# Tuning a nanobody against the toxin RelE

The target is the bacterial addiction module toxin RelE: MKVIIKTTKAYEKSIEKLLSEHGRNEMENQIAVDPLNWPVIRGTGGIRKARFSRESIGKRGGGRVCYLYLTIYETIYFLSAYAKNDKEDLSEQDKKKMRKLVEQILEAIGGE

The starting nanobody, numbered sequentially along its chain, is: EVQLVESGGGLVQAGGSLRLSCVASGIEYEALIMAWYRQPPGNERDWVATIAGSIIRYADSVKGRFTVSRDNAKNTLYLQMNSLEPEDTATYYCWDNDYDIWGQGTLVTVSS

A model of the two together, with the target as the first chain:
């Protein structure tokens, strides 16, 4: 099954600091195989948070990636990524910003 | 605790109509993405329709016969089913992407 991957500029900048290109490709592929596997972050309009290891680049702490999977388009939007040590939990304001981003993505797809 | 409850299923003659409802309770925010699925007897669960923001998409097998709508004031998703065929016989499920939960299902039987 082929899943389309889209990214934000924020994700692109963050992920290159967290993983090698190979490690990034491995992580993105693991999510694309089963994009519904990771739990939804409540309050975000469907954004999911996945965990990934950074051992491939000699780092002990793990990372987090936030993405939206739109089943009807078979498309994953990778939205942000961060190291575990840099951010423990998403704030309520973070979740509201994420929900707004989902609304914007849906409007862009629906509008022409 | 968030729950989805489908209703409106039943026995109907071919060519008839039914309106299904999916009521969400215990929600903290309105869903951005919800869908209808159906599981014919002895078969896998098939996608029927999705509402995502302003976007509404239907499976080819139901286009022109089924209409999705929702009433956010009542936290209710609807599926209006017209021109029903025996192939539409299934248990119909509501899915809320934001909470990643399913309802219990409502059985629709279409007799010829």
């Amino acid at each position: 099954m082929k899943v389309i991957i889209k990214t934000t500029k924020a994700y692109e900048k963050s992920i290159e600091k967290l993983l090698s290109e190979h490690g990034r490709n491995e992580m993105e592929n693991q999510i694309a195989v089963d994009p519904l596997n990771w739990p939804v972050i409540r309050g975000t309009g469907g954004i999911r948070k996945a965990r990934f290891s950074r051992e491939s680049i000699g780092k002990r702490g793990g990372g987090r990636v936030c993405y939206l999977y739109l089943t009807i388009y078979e498309t994953i939007y990778f939205l942000s990524a961060y190291a575990k040590n840099d951010k423990e939990d998403l704030s309520e304001q973070d979740k509201k910003k994420m929900r707004k981003l989902v609304e914007q993505i849906l409007e862009a797809i629906g509008g022409e | 605790e968030v729950q989805l409850v489908e209703s409106g299923g039943g026995l109907v003659q071919a060519g008839g109509s039914l309106r299904l409802s999916c009521v969400a309770s215990g929600i903290e925010y309105e869903a951005l993405i919800m869908a209808w699925y159906r599981q014919p007897p002895g078969n896998e669960r098939d996608w029927v329709a999705t509402i995502a923001g302003s976007i509404i998409r239907y499976a080819d097998s139901v286009k022109g016969r089924f209409t999705v709508s929702r009433d956010n004031a009542k936290n209710t998703l609807y599926l209006q089913m017209n021109s029903l065929e025996p192939e539409d016989t299934a248990t119909y499920y509501c899915w809320d992407n934001d909470y990643d939960i399913w309802g219990q299902g409502t059985l629709v039987t279409v007799s010829s």

All structures and binding effects described here are predicted by computer, not measured in a laboratory.

## Tyrosine in place of Glu28

The first candidate changes the binder's Glu28, a CDR1 residue with no steady target contact. Predicted binding is weaker, and the mutation is dropped. The complex cannot be modelled reliably, so contacts offer no explanation.

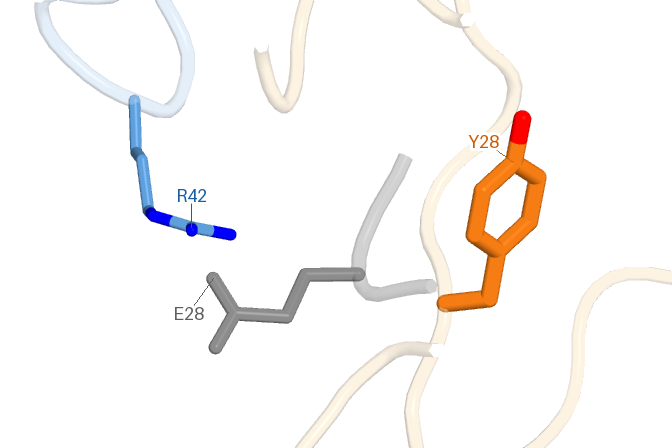
Tyrosine (orange) in place of Glu28 (gray), with the target's Arg42 (blue). Here and below, any dashes link polar atoms that lie close in one sampled model; the text follows the consensus of the predictions, so the two can differ.

## Glutamine in place of Tyr29, lysine in place of Arg57

In CDR1, Tyr29 touches the target's Gly43 and Arg99 and hydrogen-bonds to the Gly43 backbone. In CDR2, Arg57 lies against the target's Ile72 and Tyr73. The pair outperforms the start in silico and becomes the working design.

Gln29 gives up Gly43 but hydrogen-bonds to Arg99, whose charged tip suits an amide oxygen. Lys57 keeps both neighbors and hydrogen-bonds to the Ile72 backbone in this model. Either mutation could be responsible.

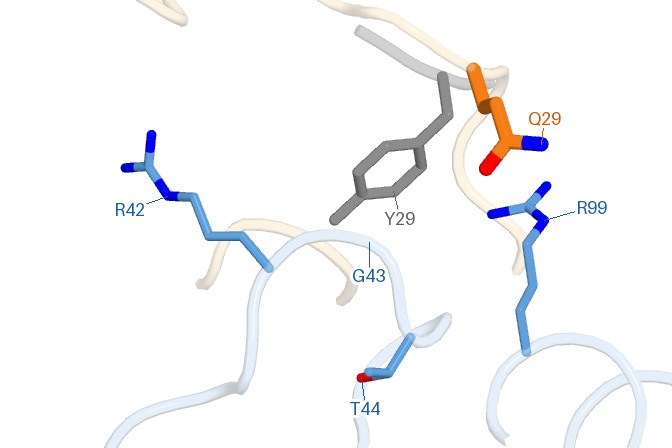
Glutamine in place of Tyr29, with the target's Arg42, Gly43, Thr44 and Arg99.

## Phenylalanine in place of Leu32, threonine in place of Ile55

Leu32 in CDR1 nestles among the target's Gly45, Arg99, Val102 and Glu103, while Ile55 in CDR2 meets its Tyr73, Ile109 and Gly110. This candidate falls far behind in the prediction, with no dependable binding arrangement. Phenylalanine may be the wrong shape, or threonine too small and polar; their effects cannot be separated.

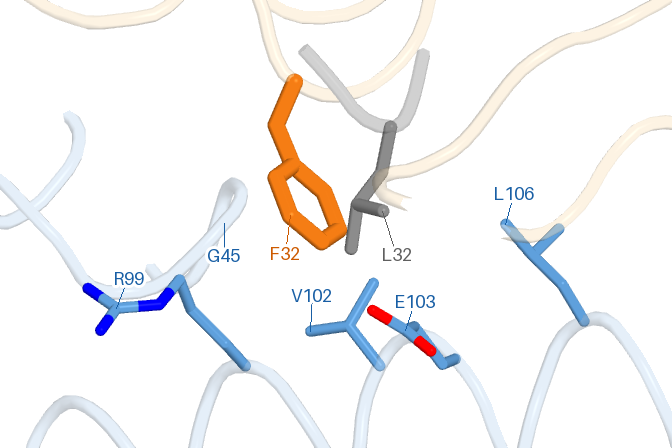
Phenylalanine in place of Leu32, with the target's Gly45, Arg99, Val102, Glu103 and Leu106.

## Lysine in place of Leu32

Here Leu32 changes alone, at its seat between the target's Gly45 and the helix bearing Val102. The mutation is predicted to weaken binding greatly, and the nanobody's placement becomes uncertain. The site probably needs leucine's compact, nonpolar shape, and a positive charge would also sit near the target's Arg99.

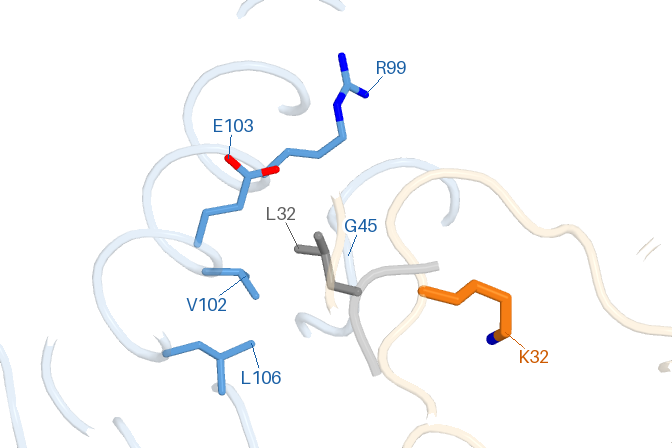
Lysine in place of Leu32, with the target's Gly45, Arg99, Val102, Glu103 and Leu106.

## Glutamine in place of Leu32, tryptophan in place of Thr50

This candidate alters the same leucine along with Thr50, a CDR2 residue touching the target's Ile72. The predicted effect is strongly negative, and no trustworthy complex emerges. A polar amide beside the target's Val102 or a bulky ring beside Ile72 could each be to blame.

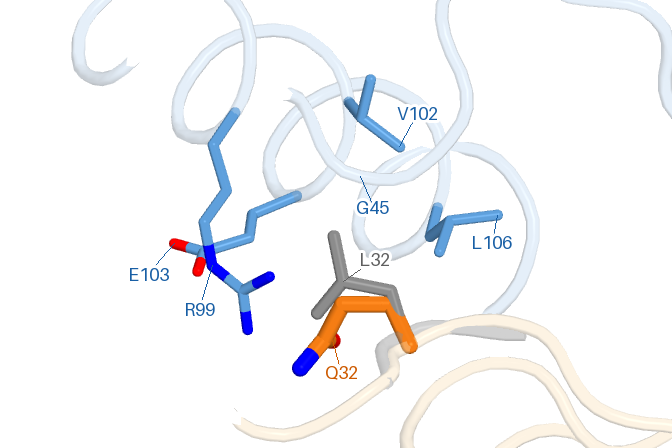
Glutamine in place of Leu32, overlaid on the earlier pose with the target's Gly45, Arg99, Val102 and Glu103.

## Leucine in place of Gly53

Gly53 in CDR2 has no side chain and only grazes the target's Leu106. With leucine, predicted binding is stronger, and the mutation joins the working design. Leu53 rests against both Glu103 and Leu106 on the target's helix, probably covering nonpolar surface that glycine leaves open.

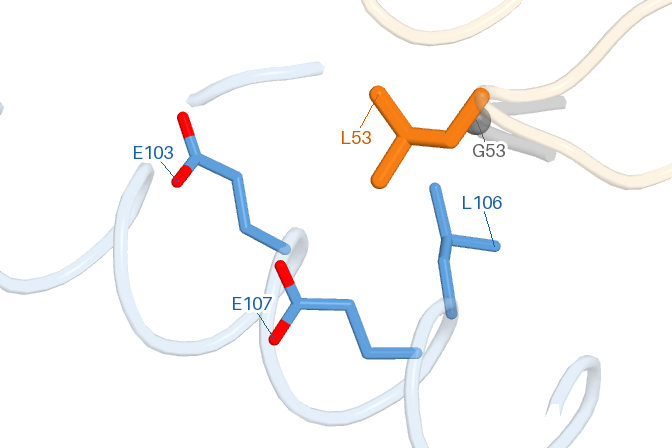
Leucine in place of Gly53, with the target's Glu103, Leu106 and Glu107.

## Arginine in place of both Leu53 and Lys57

The binder's Leu53 contacts the target's Glu103 and Leu106, and Lys57 contacts its Ile72 and Tyr73. The candidate underperforms in silico and is set aside.

Arg53 keeps Leu106 and forms a salt bridge with the target's Glu107, but loses Glu103. Arg57 hydrogen-bonds to the Ile72 backbone but loses Tyr73. The polar gains may not repay the lost packing, though neither mutation can be singled out.

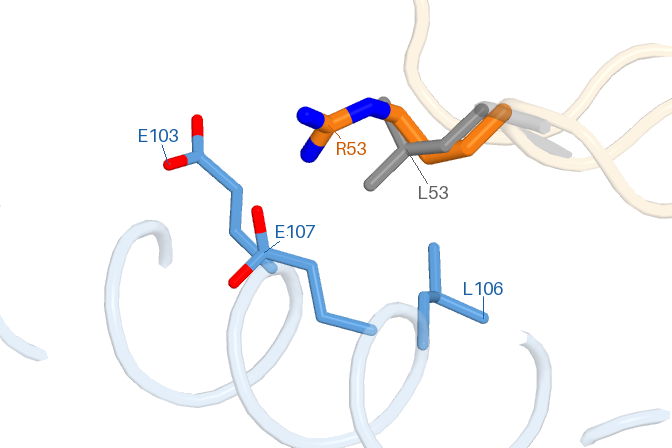
Arginine in place of Leu53, with the target's Glu103, Leu106 and Glu107.

## Histidine in place of Asp98

Asp98 in CDR3 sits against the target's Gly45 and forms a salt bridge with its Arg99. Predicted binding is far weaker with histidine.

His98 merely brushes the target's Val40, Gly45 and Gly46. The binder's Glu28 gains a salt bridge to Arg42 and Gln29 reaches Gly43, but Ile55, Lys57 and Asp100 each lose a contact. A short acid at position 98 seems to hold the wider interface in register.

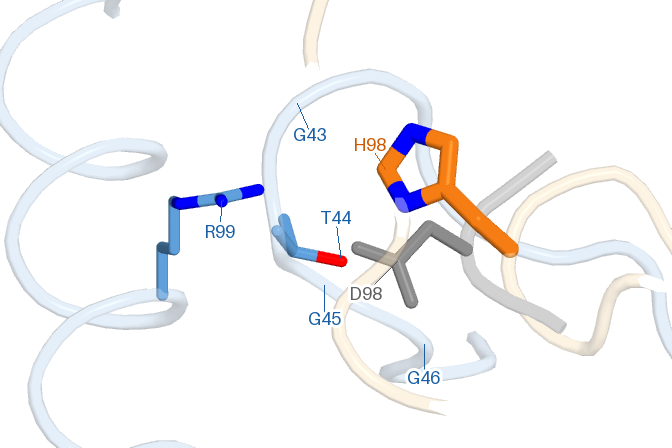
Histidine in place of Asp98, with the target's Gly43, Thr44, Gly45, Gly46 and Arg99.

## Tryptophan in place of Tyr99

The binder's Tyr99, in CDR3, leans on the target's Arg42. Tryptophan comes out behind in the prediction, so tyrosine stays. The larger ring still touches Arg42, a natural partner for aromatic side chains, and the contacts do not explain the drop.

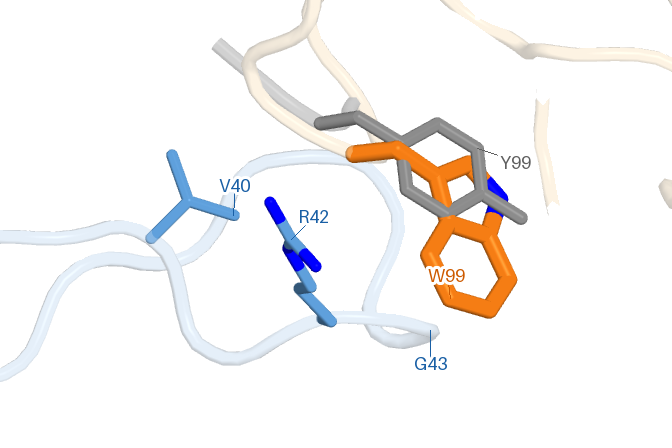
Tryptophan in place of Tyr99, with the target's Val40, Arg42 and Gly43.

## Phenylalanine in place of Leu53

This mutation puts a ring where the binder's Leu53 meets the target's Glu103 and Leu106. It underperforms badly in silico, leaving the complex poorly defined. Being hydrophobic is apparently not enough: a rigid, flat ring may not fit the helix as branched leucine does.

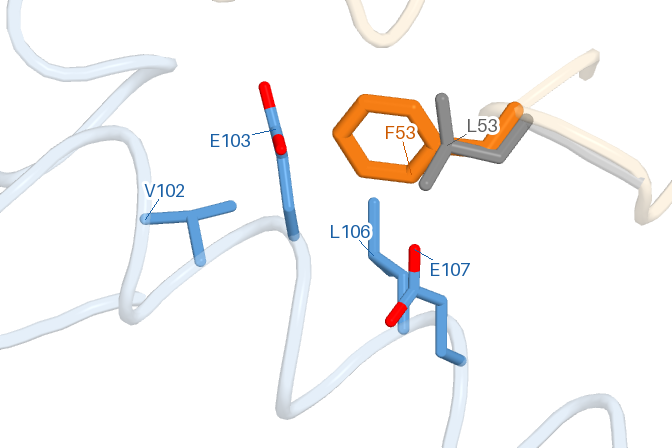
Phenylalanine in place of Leu53, overlaid on the earlier pose with the target's Val102, Glu103, Leu106 and Glu107.

## Glutamate in place of Asp98

Glutamate keeps the charge that Asp98 presents to the target's Arg99, beside Gly45, and adds one carbon. The predicted effect is large and negative.

Glu98 retains the salt bridge and the Gly45 contact, and also reaches the target's Gly43. However, the binder's Ile55 loses Tyr73 and Asp100 loses Val40. The extra length may nudge the partners out of alignment, suggesting that reach matters as well as charge.

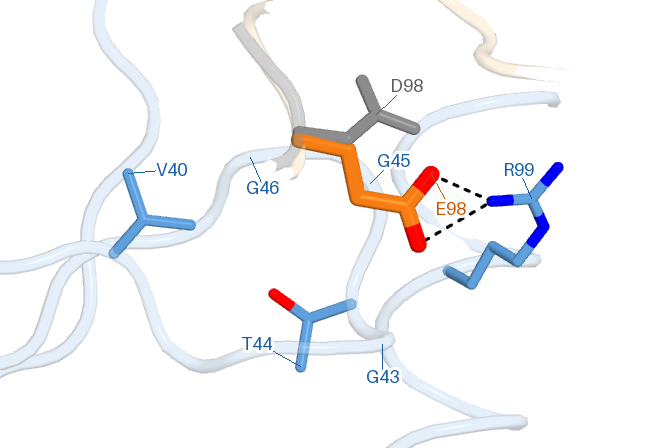
Glutamate in place of Asp98, with the target's Val40, Gly43, Gly45 and Arg99.

## Aspartate in place of Thr50

The binder's Thr50 touches the target's Ile72. Aspartate is predicted to weaken binding sharply. Asp50 still meets Ile72 and adds a hydrogen bond to its backbone, but the framework residue Trp47 loses its own contact there. One hydrogen bond probably cannot pay for placing a charge against this nonpolar side chain.

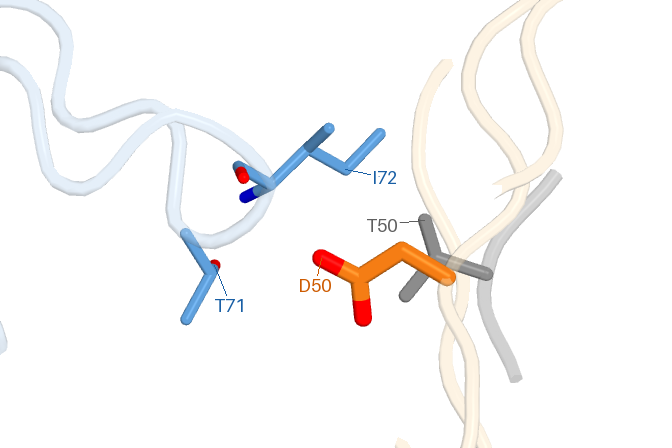
Aspartate in place of Thr50, with the target's Thr71 and Ile72.

## Proline in place of Ala52

Ala52 in CDR2 rests on the target's Leu106. Proline ends up far behind in the prediction, with no reliable docking arrangement. It restricts the backbone and removes an amide hydrogen, which could distort the loop carrying the binder's Leu53 and Ile55.

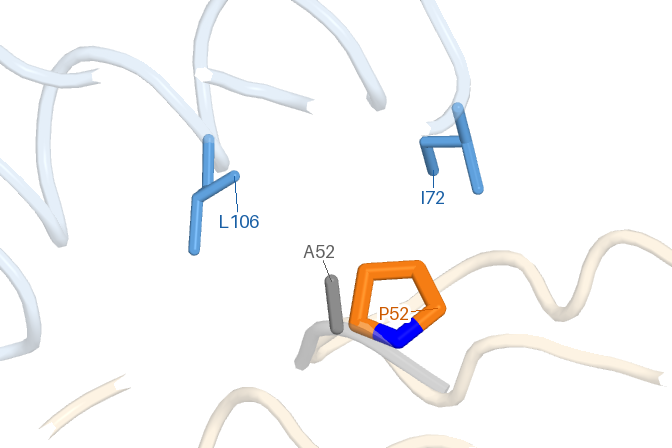
Proline in place of Ala52, overlaid on the earlier pose with the target's Ile72 and Leu106.

## Glutamate in place of Tyr99

This candidate swaps the binder's ring beside the target's Arg42 for an acid. Predicted binding is much weaker, and the complex is too uncertain to show a salt bridge. Since tryptophan costs less than glutamate, an aromatic face of tyrosine's size seems more useful here than an opposite charge.

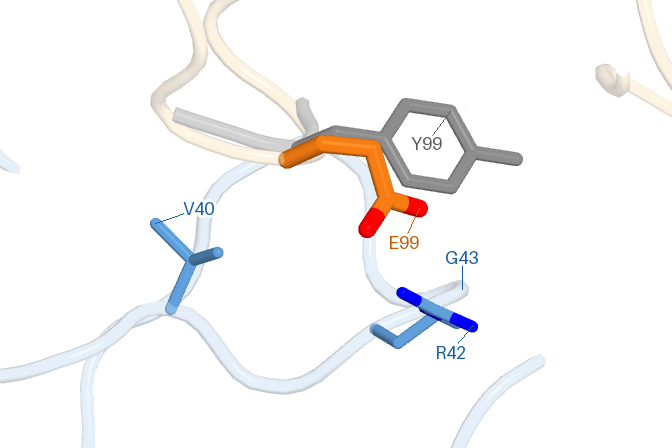
Glutamate in place of Tyr99, overlaid on the earlier pose with the target's Val40, Arg42 and Gly43.

## Serine in place of Ala31

Ala31 in CDR1 has no steady contact with the target. Serine comes out ahead in the prediction and is carried into the working design. Ser31 makes no steady contact either, although the binder's Trp95 now touches the target's Thr71. The benefit may be indirect, and the contacts do not establish its cause.

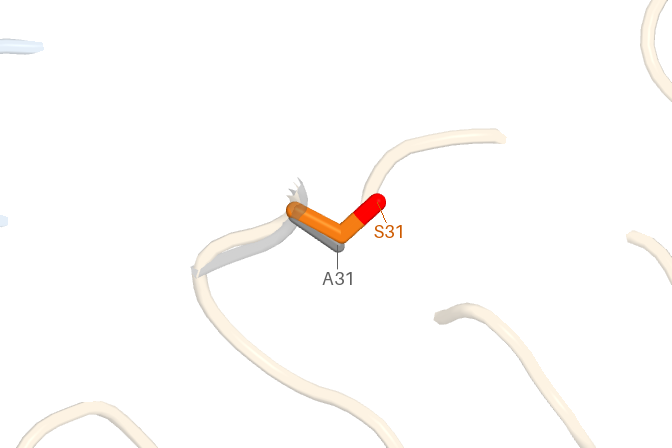
Serine in place of Ala31, with no target residue close enough to draw.

## Leucine in place of Ile55, tyrosine in place of Lys57

The binder's Ile55 now spans the target's Tyr73, Leu106, Ile109 and Gly110, while Lys57 lies along Ile72 and Tyr73. Together the mutations are predicted to weaken binding severely, and no binding mode is well supported. Altered branching at 55 or a ring at 57 might upset this close fit.

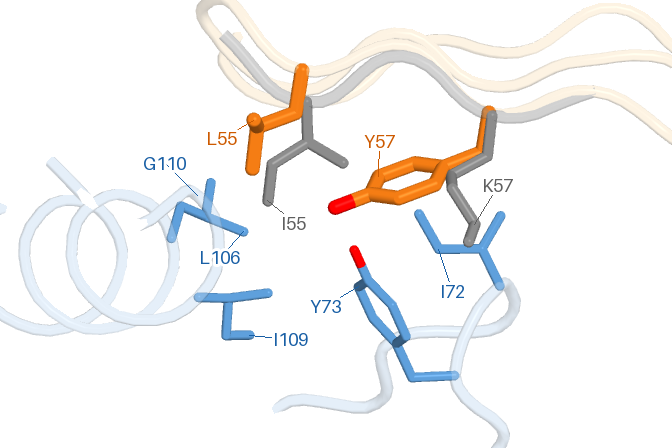
Leucine and tyrosine in place of Ile55 and Lys57, overlaid on the earlier pose with the target's Ile72, Tyr73, Leu106 and Ile109.

## Alanine in place of Asp98

Alanine removes the binder's acid that touches the target's Gly45 and pairs with Arg99. The candidate underperforms by a wide margin in silico.

The nanobody shifts, and the Ala98 backbone hydrogen-bonds to the target's Arg48. The binder's Ser54, Ile55 and Trp95 find new contacts, but CDR1 loosens: Gln29 and Glu30 lose Arg99, and Leu32 loses Val102. This again suggests that aspartate anchors the whole arrangement.

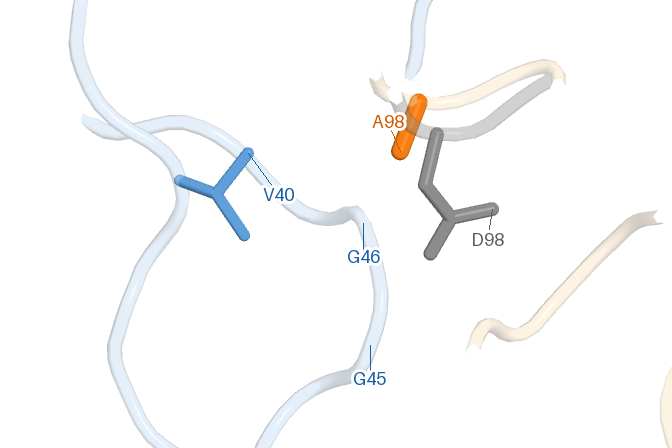
Alanine in place of Asp98, with the old binder overlaid on the new pose and the target's Val40, Gly45 and Gly46.

## Asparagine in place of Leu32, valine in place of Ile55

Both mutations alter nonpolar binder residues, Leu32 beside the target's Val102 and Ile55 beside its Leu106 and Ile109. The predicted effect is heavily negative, with no convincing complex. Asparagine adds polarity and valine shortens the reach, so either could spoil the packing.

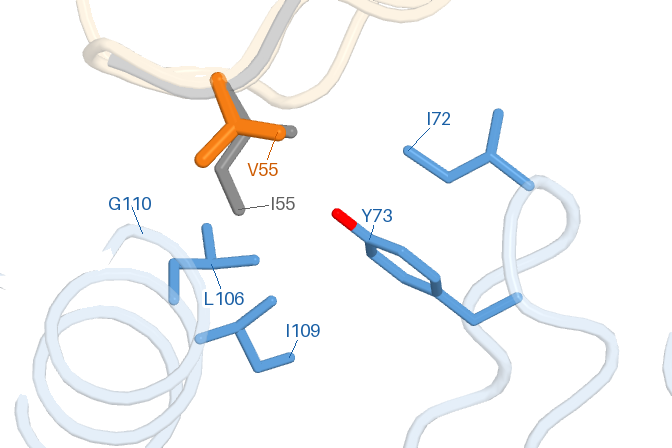
Valine in place of Ile55, overlaid on the earlier pose with the target's Tyr73, Leu106, Ile109 and Gly110.

## Glutamine in place of Glu28, tyrosine in place of Ala52

The binder's Glu28 has no steady partner, and Ala52 touches the target's Leu106. Predicted binding is weaker, so neither mutation is kept.

Gln28 remains unengaged. Tyr52 reaches the target's Leu70, Ile72, Tyr73 and Leu106 and hydrogen-bonds to the Ile72 backbone, but the binder's Leu53 loses Glu103 and Ile55 loses Tyr73. The ring may displace its neighbors, although losing the charge at 28 could also matter.

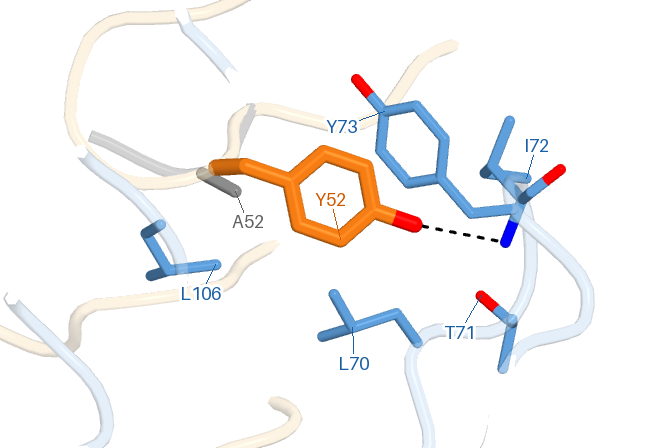
Tyrosine in place of Ala52, with the target's Leu70, Thr71, Ile72, Tyr73 and Leu106.

## The resulting design

The best design carries Gln29, Ser31, Leu53 and Lys57. Its interface is modelled with confidence, and its predicted binding is far stronger than the start's.

Its sequence is: EVQLVESGGGLVQAGGSLRLSCVASGIEQESLIMAWYRQPPGNERDWVATIALSIIKYADSVKGRFTVSRDNAKNTLYLQMNSLEPEDTATYYCWDNDYDIWGQGTLVTVSS

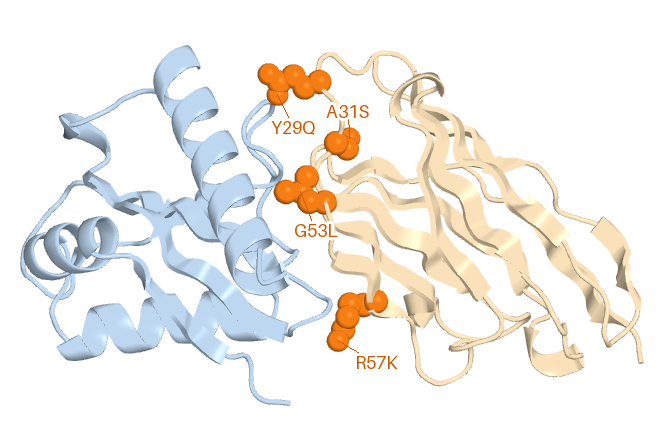
The final complex, with the target pale blue, the binder pale orange and the changed side chains as orange spheres.

## What RelE wants from a binder

Along the target's helix from Val102 to Gly110, the predictions favor branched, nonpolar side chains: the binder's Leu32, Leu53 and Ile55, with small Ala52 alongside. Every candidate altering Leu32 or Ile55 falls far behind, though Ile55 is never changed alone. The target's Ile72 and Tyr73 are covered by the binder's Trp47, Thr50 and Lys57, with position 50 preferring threonine to an acid.

The target's arginines call for specific partners. Its Arg99 takes the binder's Asp98, for which even glutamate is a poor substitute, plus Gln29 and the Glu30 backbone. Its Arg42 favors the ring of Tyr99, and Arg48 pairs with Asp100, a position left untested. Away from direct contact, the predictions prefer serine at 31 and glutamate over tyrosine at 28.

The models argue against charge at binder positions 32 and 50, proline at 52, phenylalanine at 53, and new contacts that cost neighboring residues theirs.